Mutating a nanobody against a HicB-like antitoxin

The target, a bacterial protein with a HicB-like antitoxin domain: MAAKKIATQRYNIIYRPEPEGGFTVLVPSLPGCITWGKTLPEAKKMAIEAIRLYIETLQEAGEAAPQDAEVLASSVDVPVVSNKNNRKPALSHA

The starting binder, a nanobody: QVQLQESGGGLVQAGGSLRLSCAASGTTFRIYLMGWYRQAPGKERELVAGIFIGGGAVYADSVKSRFTISRDNAKNTVYLQMNSLKPEDTAVYYCAAATERRFSLAYWGQGTQVTVSS

The site combines a helical face of the target, from Met46 to Ala61, with strand residues Ile34 to Trp36 and loop residues Pro31 to Cys33 and Glu63. Binder Tyr32, Leu33, Phe52 and Phe103 cover much of its nonpolar surface, while framework residues Tyr37 and Leu47 meet target Glu60.

Every structure and every change in binding here comes from computation, not measurement. Numbering runs sequentially along each chain, without an antibody scheme, and residues belong to the binder unless labelled as the target's. Each round mutates the incumbent, the best design so far.

1. Tyr32Leu with Phe103Trp makes predicted binding much weaker. Tyr32 lies against target Cys33, Ala50 and Leu53, and Phe103 against target Met46, Glu49, Ala50 and Leu53. The variant has no reliable docked arrangement. Shrinking one ring's position while enlarging its neighbour may spoil their shared fit, but either mutation could be responsible.

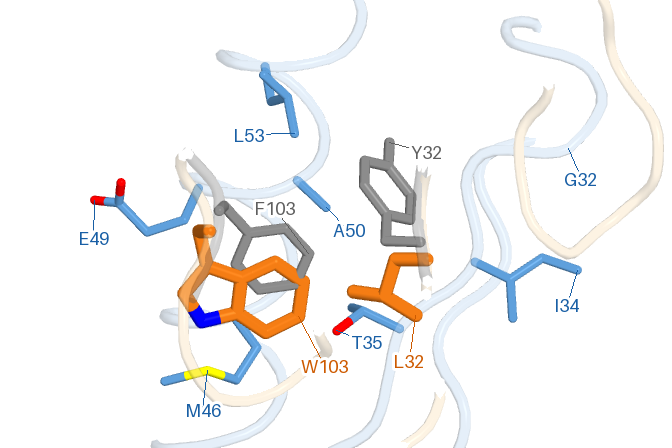
Tyr32Leu and Phe103Trp near target Met46, Ala50 and Leu53, with old side chains gray, new ones orange and target residues blue. Only one of the repeated predictions is pictured each time, with dashes for its possible hydrogen bonds; a bond that most other predictions lack is treated as absent in the text.

2. Carrying Leu33Met and Phe52Arg, the nanobody is predicted to be a far weaker binder than the incumbent. Leu33 rests on target Leu53 and Thr57, and Phe52 on target Gly32, Tyr54 and Thr57. The variant cannot be placed with confidence; burying a charge where a ring sits is one plausible cost.

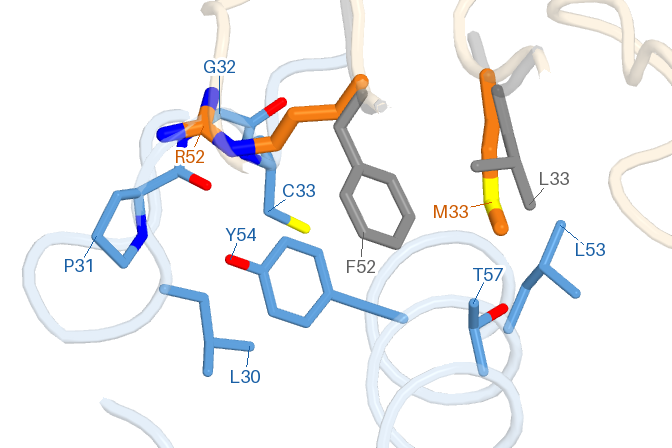
Leu33Met and Phe52Arg, overlaid on the earlier pose, near target Gly32, Leu53, Tyr54 and Thr57.

3. For Glu100Pro with Arg101Gly, the computed consequence is a large loss of binding. Glu100 only grazes target Thr35, but Arg101 forms a salt bridge with target Glu42. Glycine cannot supply that charge, and both mutations could reshape CDR3, although no dependable structure emerges to show it.

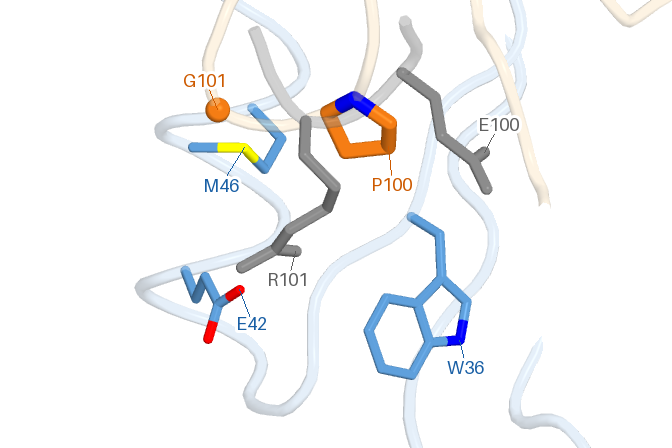
Glu100Pro and Arg101Gly near target Trp36, Glu42 and Met46.

4. After Ile53Tyr and Phe103Gln, predicted affinity stands below the incumbent's. Position 53 remains peripheral. Gln103 hydrogen-bonds to target Thr35 but gives up the ring's contact with target Met46 and Leu53, and the backbone hydrogen bond between Gly54 and target Gly32 disappears. New contacts from Glu100 and Arg101 apparently do not compensate.

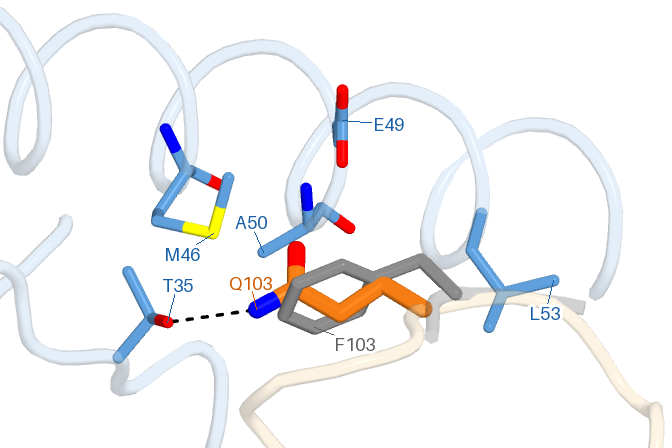
Phe103Gln among target Thr35, Met46, Glu49, Ala50 and Leu53.

5. The Gly56His variant is expected to bind more tightly than the incumbent. Gly56 merely brushes target Pro31, Gly32 and Tyr54, whereas histidine settles against target Pro31. Flat rings pair well with proline, so the added surface probably explains the gain. This variant becomes the incumbent.

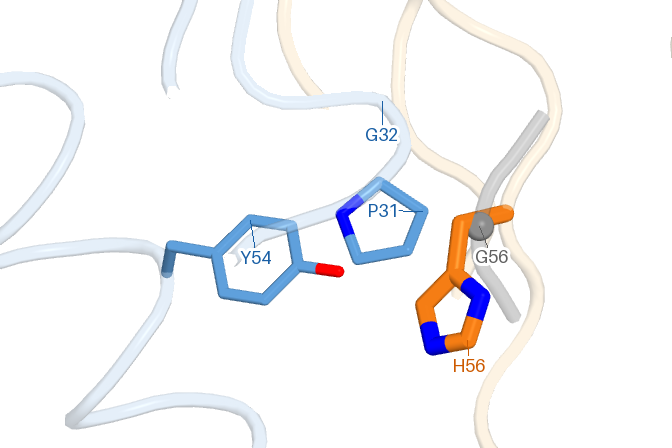
Gly56His beside target Pro31, Gly32 and Tyr54.

6. With Leu33Met and Tyr59Arg, the modelled complex weakens greatly. Met33 loses target Leu53 and only skims target Thr57, while Arg59, like the tyrosine, hardly reaches target Ala61 and Glu63. The binder shifts, breaking backbone hydrogen bonds from Gly54 to target Gly32 and from Phe103 to target Arg52. Branched leucine may fit this helix better than flexible methionine, though Arg59 could also contribute.

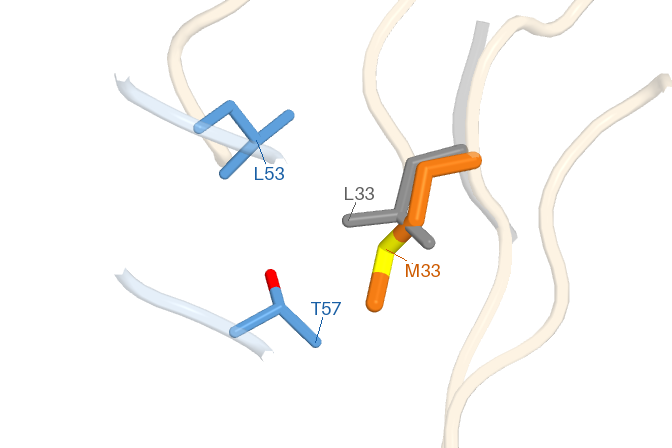
Leu33Met opposite target Leu53 and Thr57.

7. Gly54Glu makes predicted binding weaker. The backbone bond to target Gly32 gives way to a faint contact with target Ile34, and Phe103 loses its bond to target Arg52. Glycine allows close approach and unusual backbone angles, either of which this pairing may need.

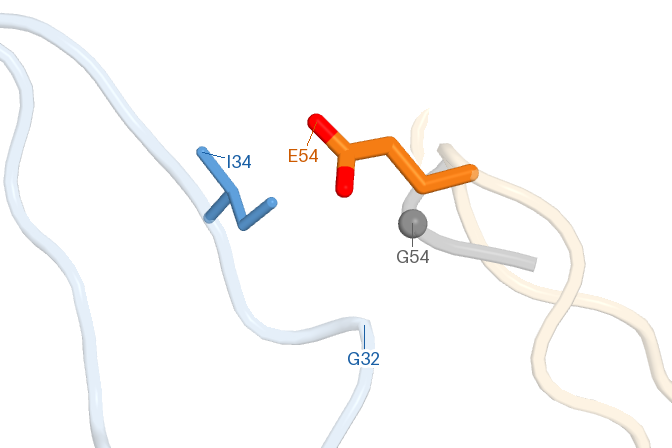
Gly54Glu near target Gly32 and Ile34.

8. Carrying Gly54Met and Phe103Trp, the nanobody is expected to bind far more weakly than the incumbent. No convincing complex forms in the model. Methionine adds bulk where the backbone meets target Gly32, and tryptophan may crowd target Met46, Glu49 and Ala50. Both mutations enlarge close contacts, and their effects cannot be separated.

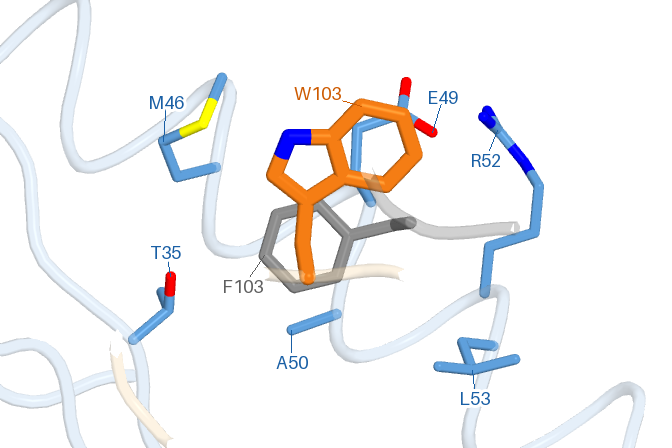
Phe103Trp near target Met46, Glu49, Ala50 and Arg52.

9. For Phe52Tyr with Tyr59His, the prediction is a steep loss of binding. The variant's placement is uncertain. Tyr59 has little contact to lose, so suspicion falls on position 52, where an added hydroxyl may not fit among target Gly32, Tyr54 and Thr57. That remains an inference from a paired change.

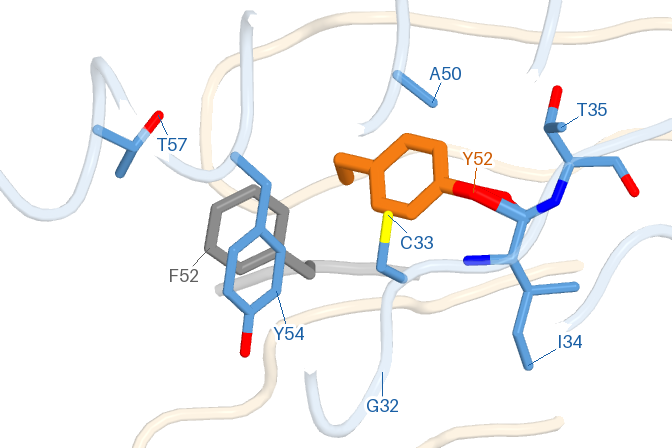
Phe52Tyr near target Gly32, Tyr54 and Thr57.

10. After Phe52Val and Tyr59Phe, computed affinity stands far below the incumbent's. Again no docking is trustworthy. Valine keeps position 52 nonpolar but is probably too short to cover target Tyr54 and Thr57, suggesting that shape matters as well as hydrophobicity. The peripheral Tyr59Phe may share the blame.

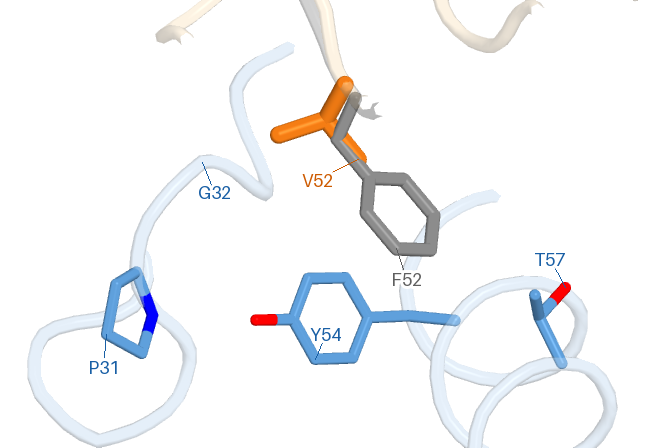
Phe52Val, overlaid on the earlier pose, near target Gly32, Tyr54 and Thr57.

11. The variant with Leu33Asp, Gly54Ala and Val58Leu is predicted to bind much less tightly than the incumbent. Its orientation is unresolved, leaving three possible causes. Aspartate brings charge to target Leu53, alanine adds a methyl at the backbone pairing, and leucine enlarges a side chain already touching target Leu58 and Ala61.

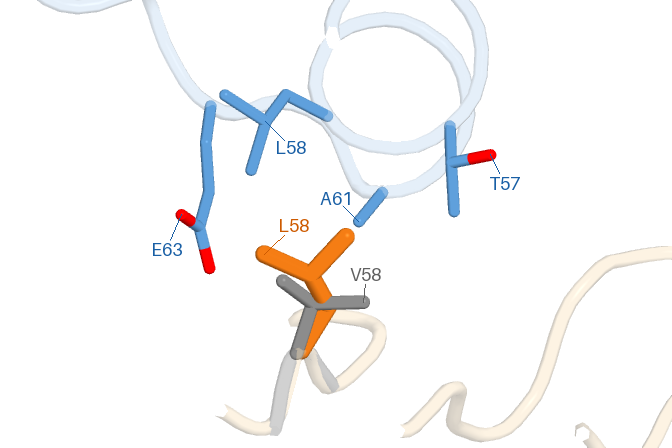
Val58Leu, overlaid on the earlier pose, near target Thr57, Leu58, Ala61 and Glu63.

12. With Ile53Leu, Val58Pro and Ser104Tyr, the modelled complex weakens sharply. Positions 53 and 104 stay marginal, and Pro58 keeps target Leu58 but loses target Ala61. The Gly54 and Phe103 backbone bonds vanish, as does the His56 contact with target Pro31. Proline may distort CDR2, though it is not tested alone.

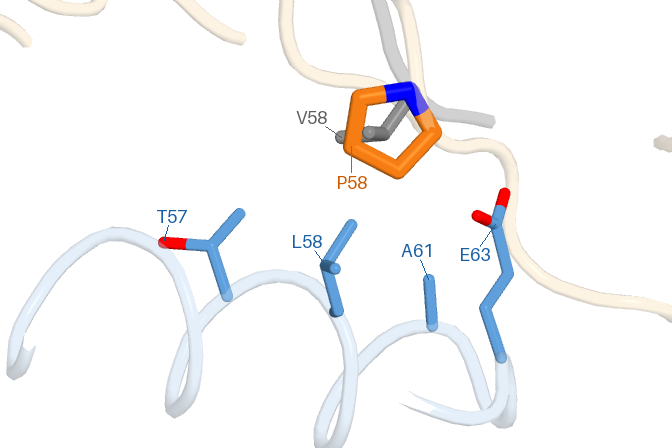
Val58Pro near target Leu58, Ala61 and Glu63.

13. Phe103Asn makes predicted binding weaker. Asparagine hydrogen-bonds to target Thr35 and the backbone of target Met46, and His56, Glu100 and Arg101 find new contacts. However, the ring's cover over target Met46 is gone, Gly54 loses its backbone bond, and His56 leaves target Pro31. As in round 4, extra polar contacts seem a poor trade for phenylalanine.

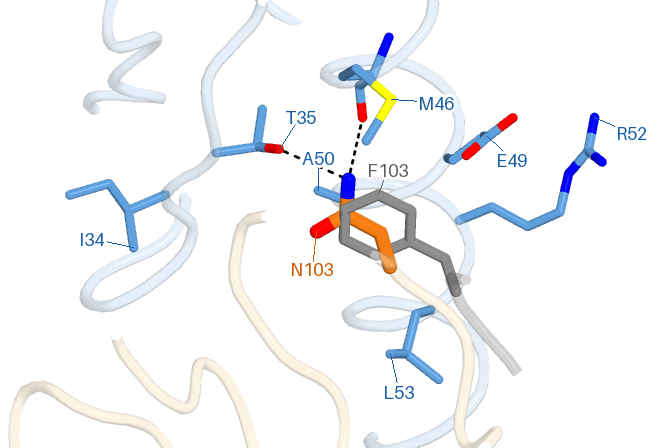
Phe103Asn among target Thr35, Met46, Glu49 and Ala50.

14. Carrying Glu100Asp and Leu105Trp, the nanobody is predicted to be a stronger binder than the incumbent. Leu105 has no lasting contact, whereas tryptophan lightly reaches target Leu53, Thr57 and Glu60. Asp100 only skims target Met46, which Arg101 now lies against, and Phe103 loses its bond to target Arg52. These modest changes do not clearly explain the gain. Both mutations enter the incumbent.

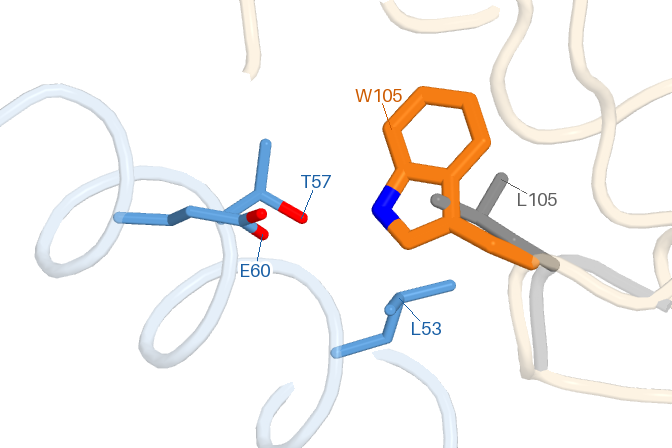
Leu105Trp near target Leu53, Thr57 and Glu60.

15. For Arg30Leu with Tyr32His, the computed consequence is a heavy loss of binding. The model settles on no credible arrangement. Arg30 only brushes target Thr35 and Trp36, so the likelier cause is a smaller, more polar ring against target Cys33, Ala50 and Leu53.

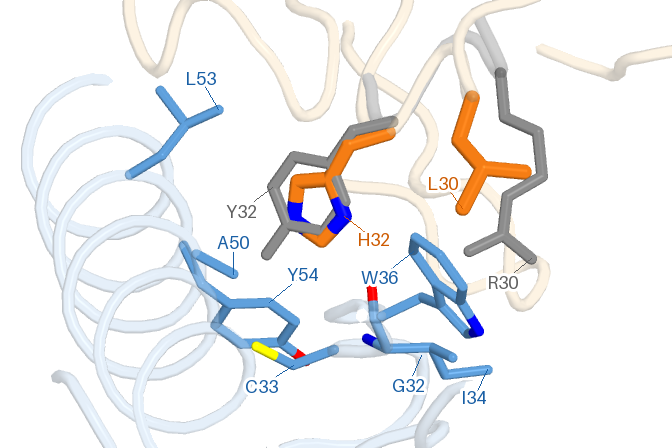
Arg30Leu and Tyr32His near target Cys33, Trp36, Ala50 and Leu53.

16. After Tyr32Phe and Asp100Glu, predicted affinity stands about level with the incumbent's. Phe32 retains contact with target Cys33, Ala50 and Leu53 but lacks tyrosine's hydrogen bond to the backbone of target Ala50. Position 100 still just grazes target Met46. The ring appears to matter more than its hydroxyl, and the incumbent stays.

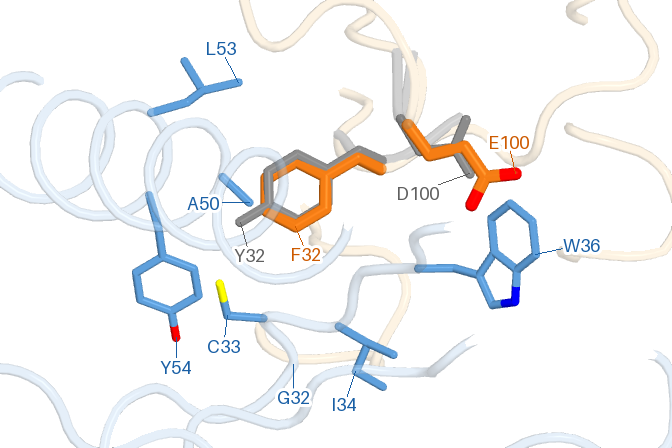
Tyr32Phe and Asp100Glu, with target Cys33, Trp36, Ala50 and Leu53.

17. The variant with Phe29Ser, Tyr32Phe and Asp100Glu is expected to bind more tightly than the incumbent. Phe32 keeps the ring contacts, and Glu100 now hydrogen-bonds to target Thr35 and nestles against it and target Met46. Arg101 loses its links to target Trp36 and Glu42, and Phe52 leaves target Gly32. Only Phe29Ser distinguishes this from round 16, yet neither residue at 29 holds a target contact, so it probably acts indirectly, perhaps through loop shape. All three mutations carry forward.

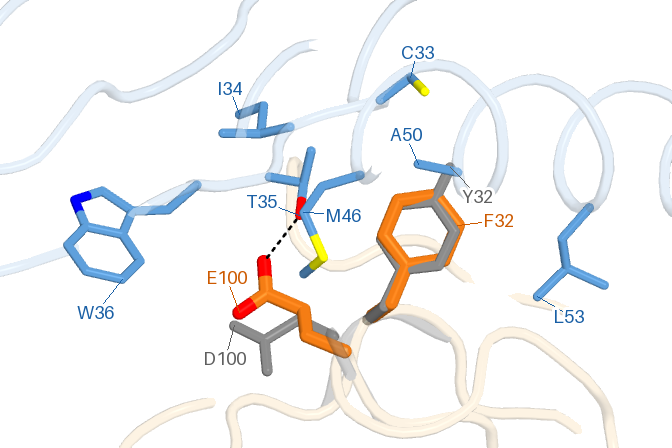
Tyr32Phe and Asp100Glu near target Cys33, Thr35, Met46, Ala50 and Leu53.

18. With Arg30Ser, Leu33Trp and Ala98Gly, the modelled complex weakens drastically. No binding mode is well defined. Arg30 and Ala98 touch the target only lightly, whereas tryptophan may overfill leucine's place against target Leu53 and Thr57. The other mutations could still affect the loops.

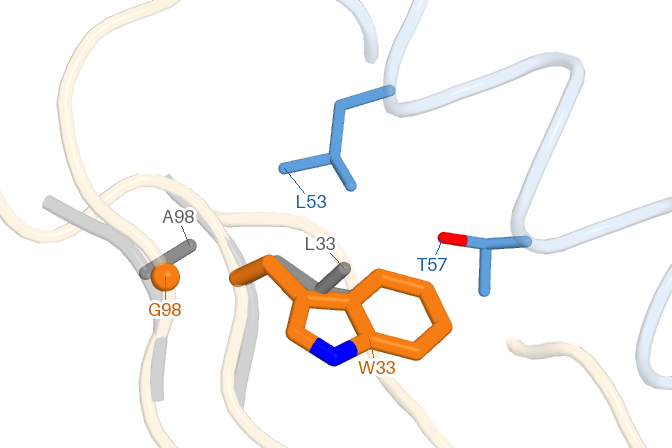
Leu33Trp and Ala98Gly, overlaid on the earlier pose, near target Leu53 and Thr57.

19. Leu33Pro with His56Leu makes predicted binding much weaker. The variant cannot be docked reliably. Proline shortens the reach toward target Leu53 and Thr57 and constrains the backbone, while leucine removes the ring lying on target Pro31. Either could be costly.

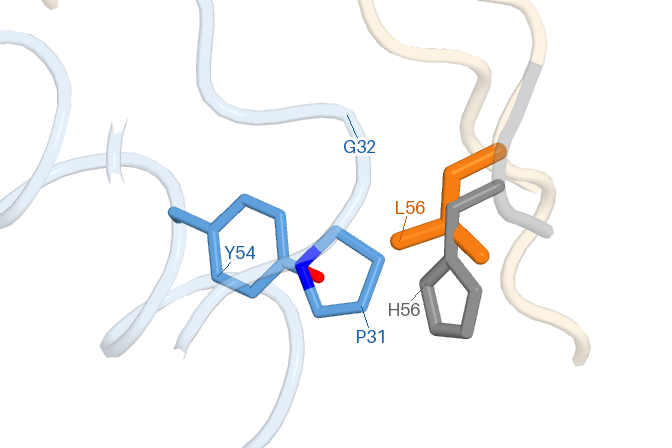
His56Leu near target Pro31, Gly32 and Tyr54.

The best design is that of round 17, with a confidently modelled interface and predicted binding far stronger than the start's. It carries Phe29Ser, Tyr32Phe, Gly56His and Leu105Trp, with position 100 back at glutamate.

Its sequence: QVQLQESGGGLVQAGGSLRLSCAASGTTSRIFLMGWYRQAPGKERELVAGIFIGGHAVYADSVKSRFTISRDNAKNTVYLQMNSLKPEDTAVYYCAAATERRFSWAYWGQGTQVTVSS

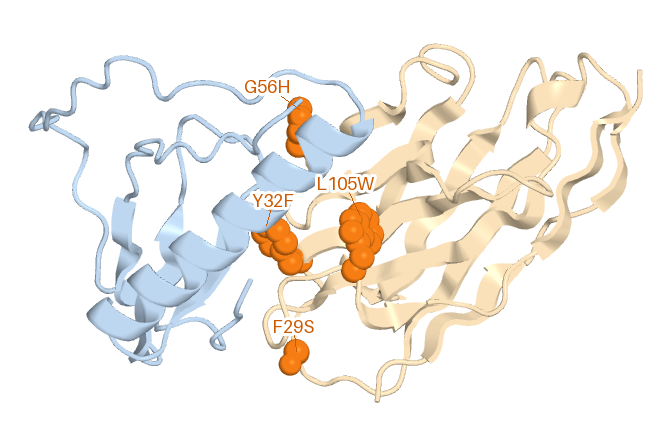
The final complex, with the target pale blue, the binder pale orange and side chains that differ from the start as orange spheres.

The predictions favor a closely fitted nonpolar core over the target's helical face: phenylalanine or tyrosine at 32 against target Cys33, Ala50 and Leu53, leucine at 33 against target Leu53 and Thr57, phenylalanine at 52 against target Tyr54 and Thr57, and phenylalanine at 103 across target Met46 to Leu53. Val58 and the unvaried Tyr37 and Leu47 cover the helix's far end.

At the rim, they favor glycine at 54 for backbone pairing with target Gly32, and histidine at 56 against target Pro31. Trp105, Ser29 and a Glu100 that reaches target Thr35 belong to improved combinations, while the Arg101 salt bridge appears dispensable.

They disfavor polar amides at 103 and added bulk at 54. Charge, proline or size changes at 33 and 52 also look worth avoiding, although that evidence comes entirely from combined mutations.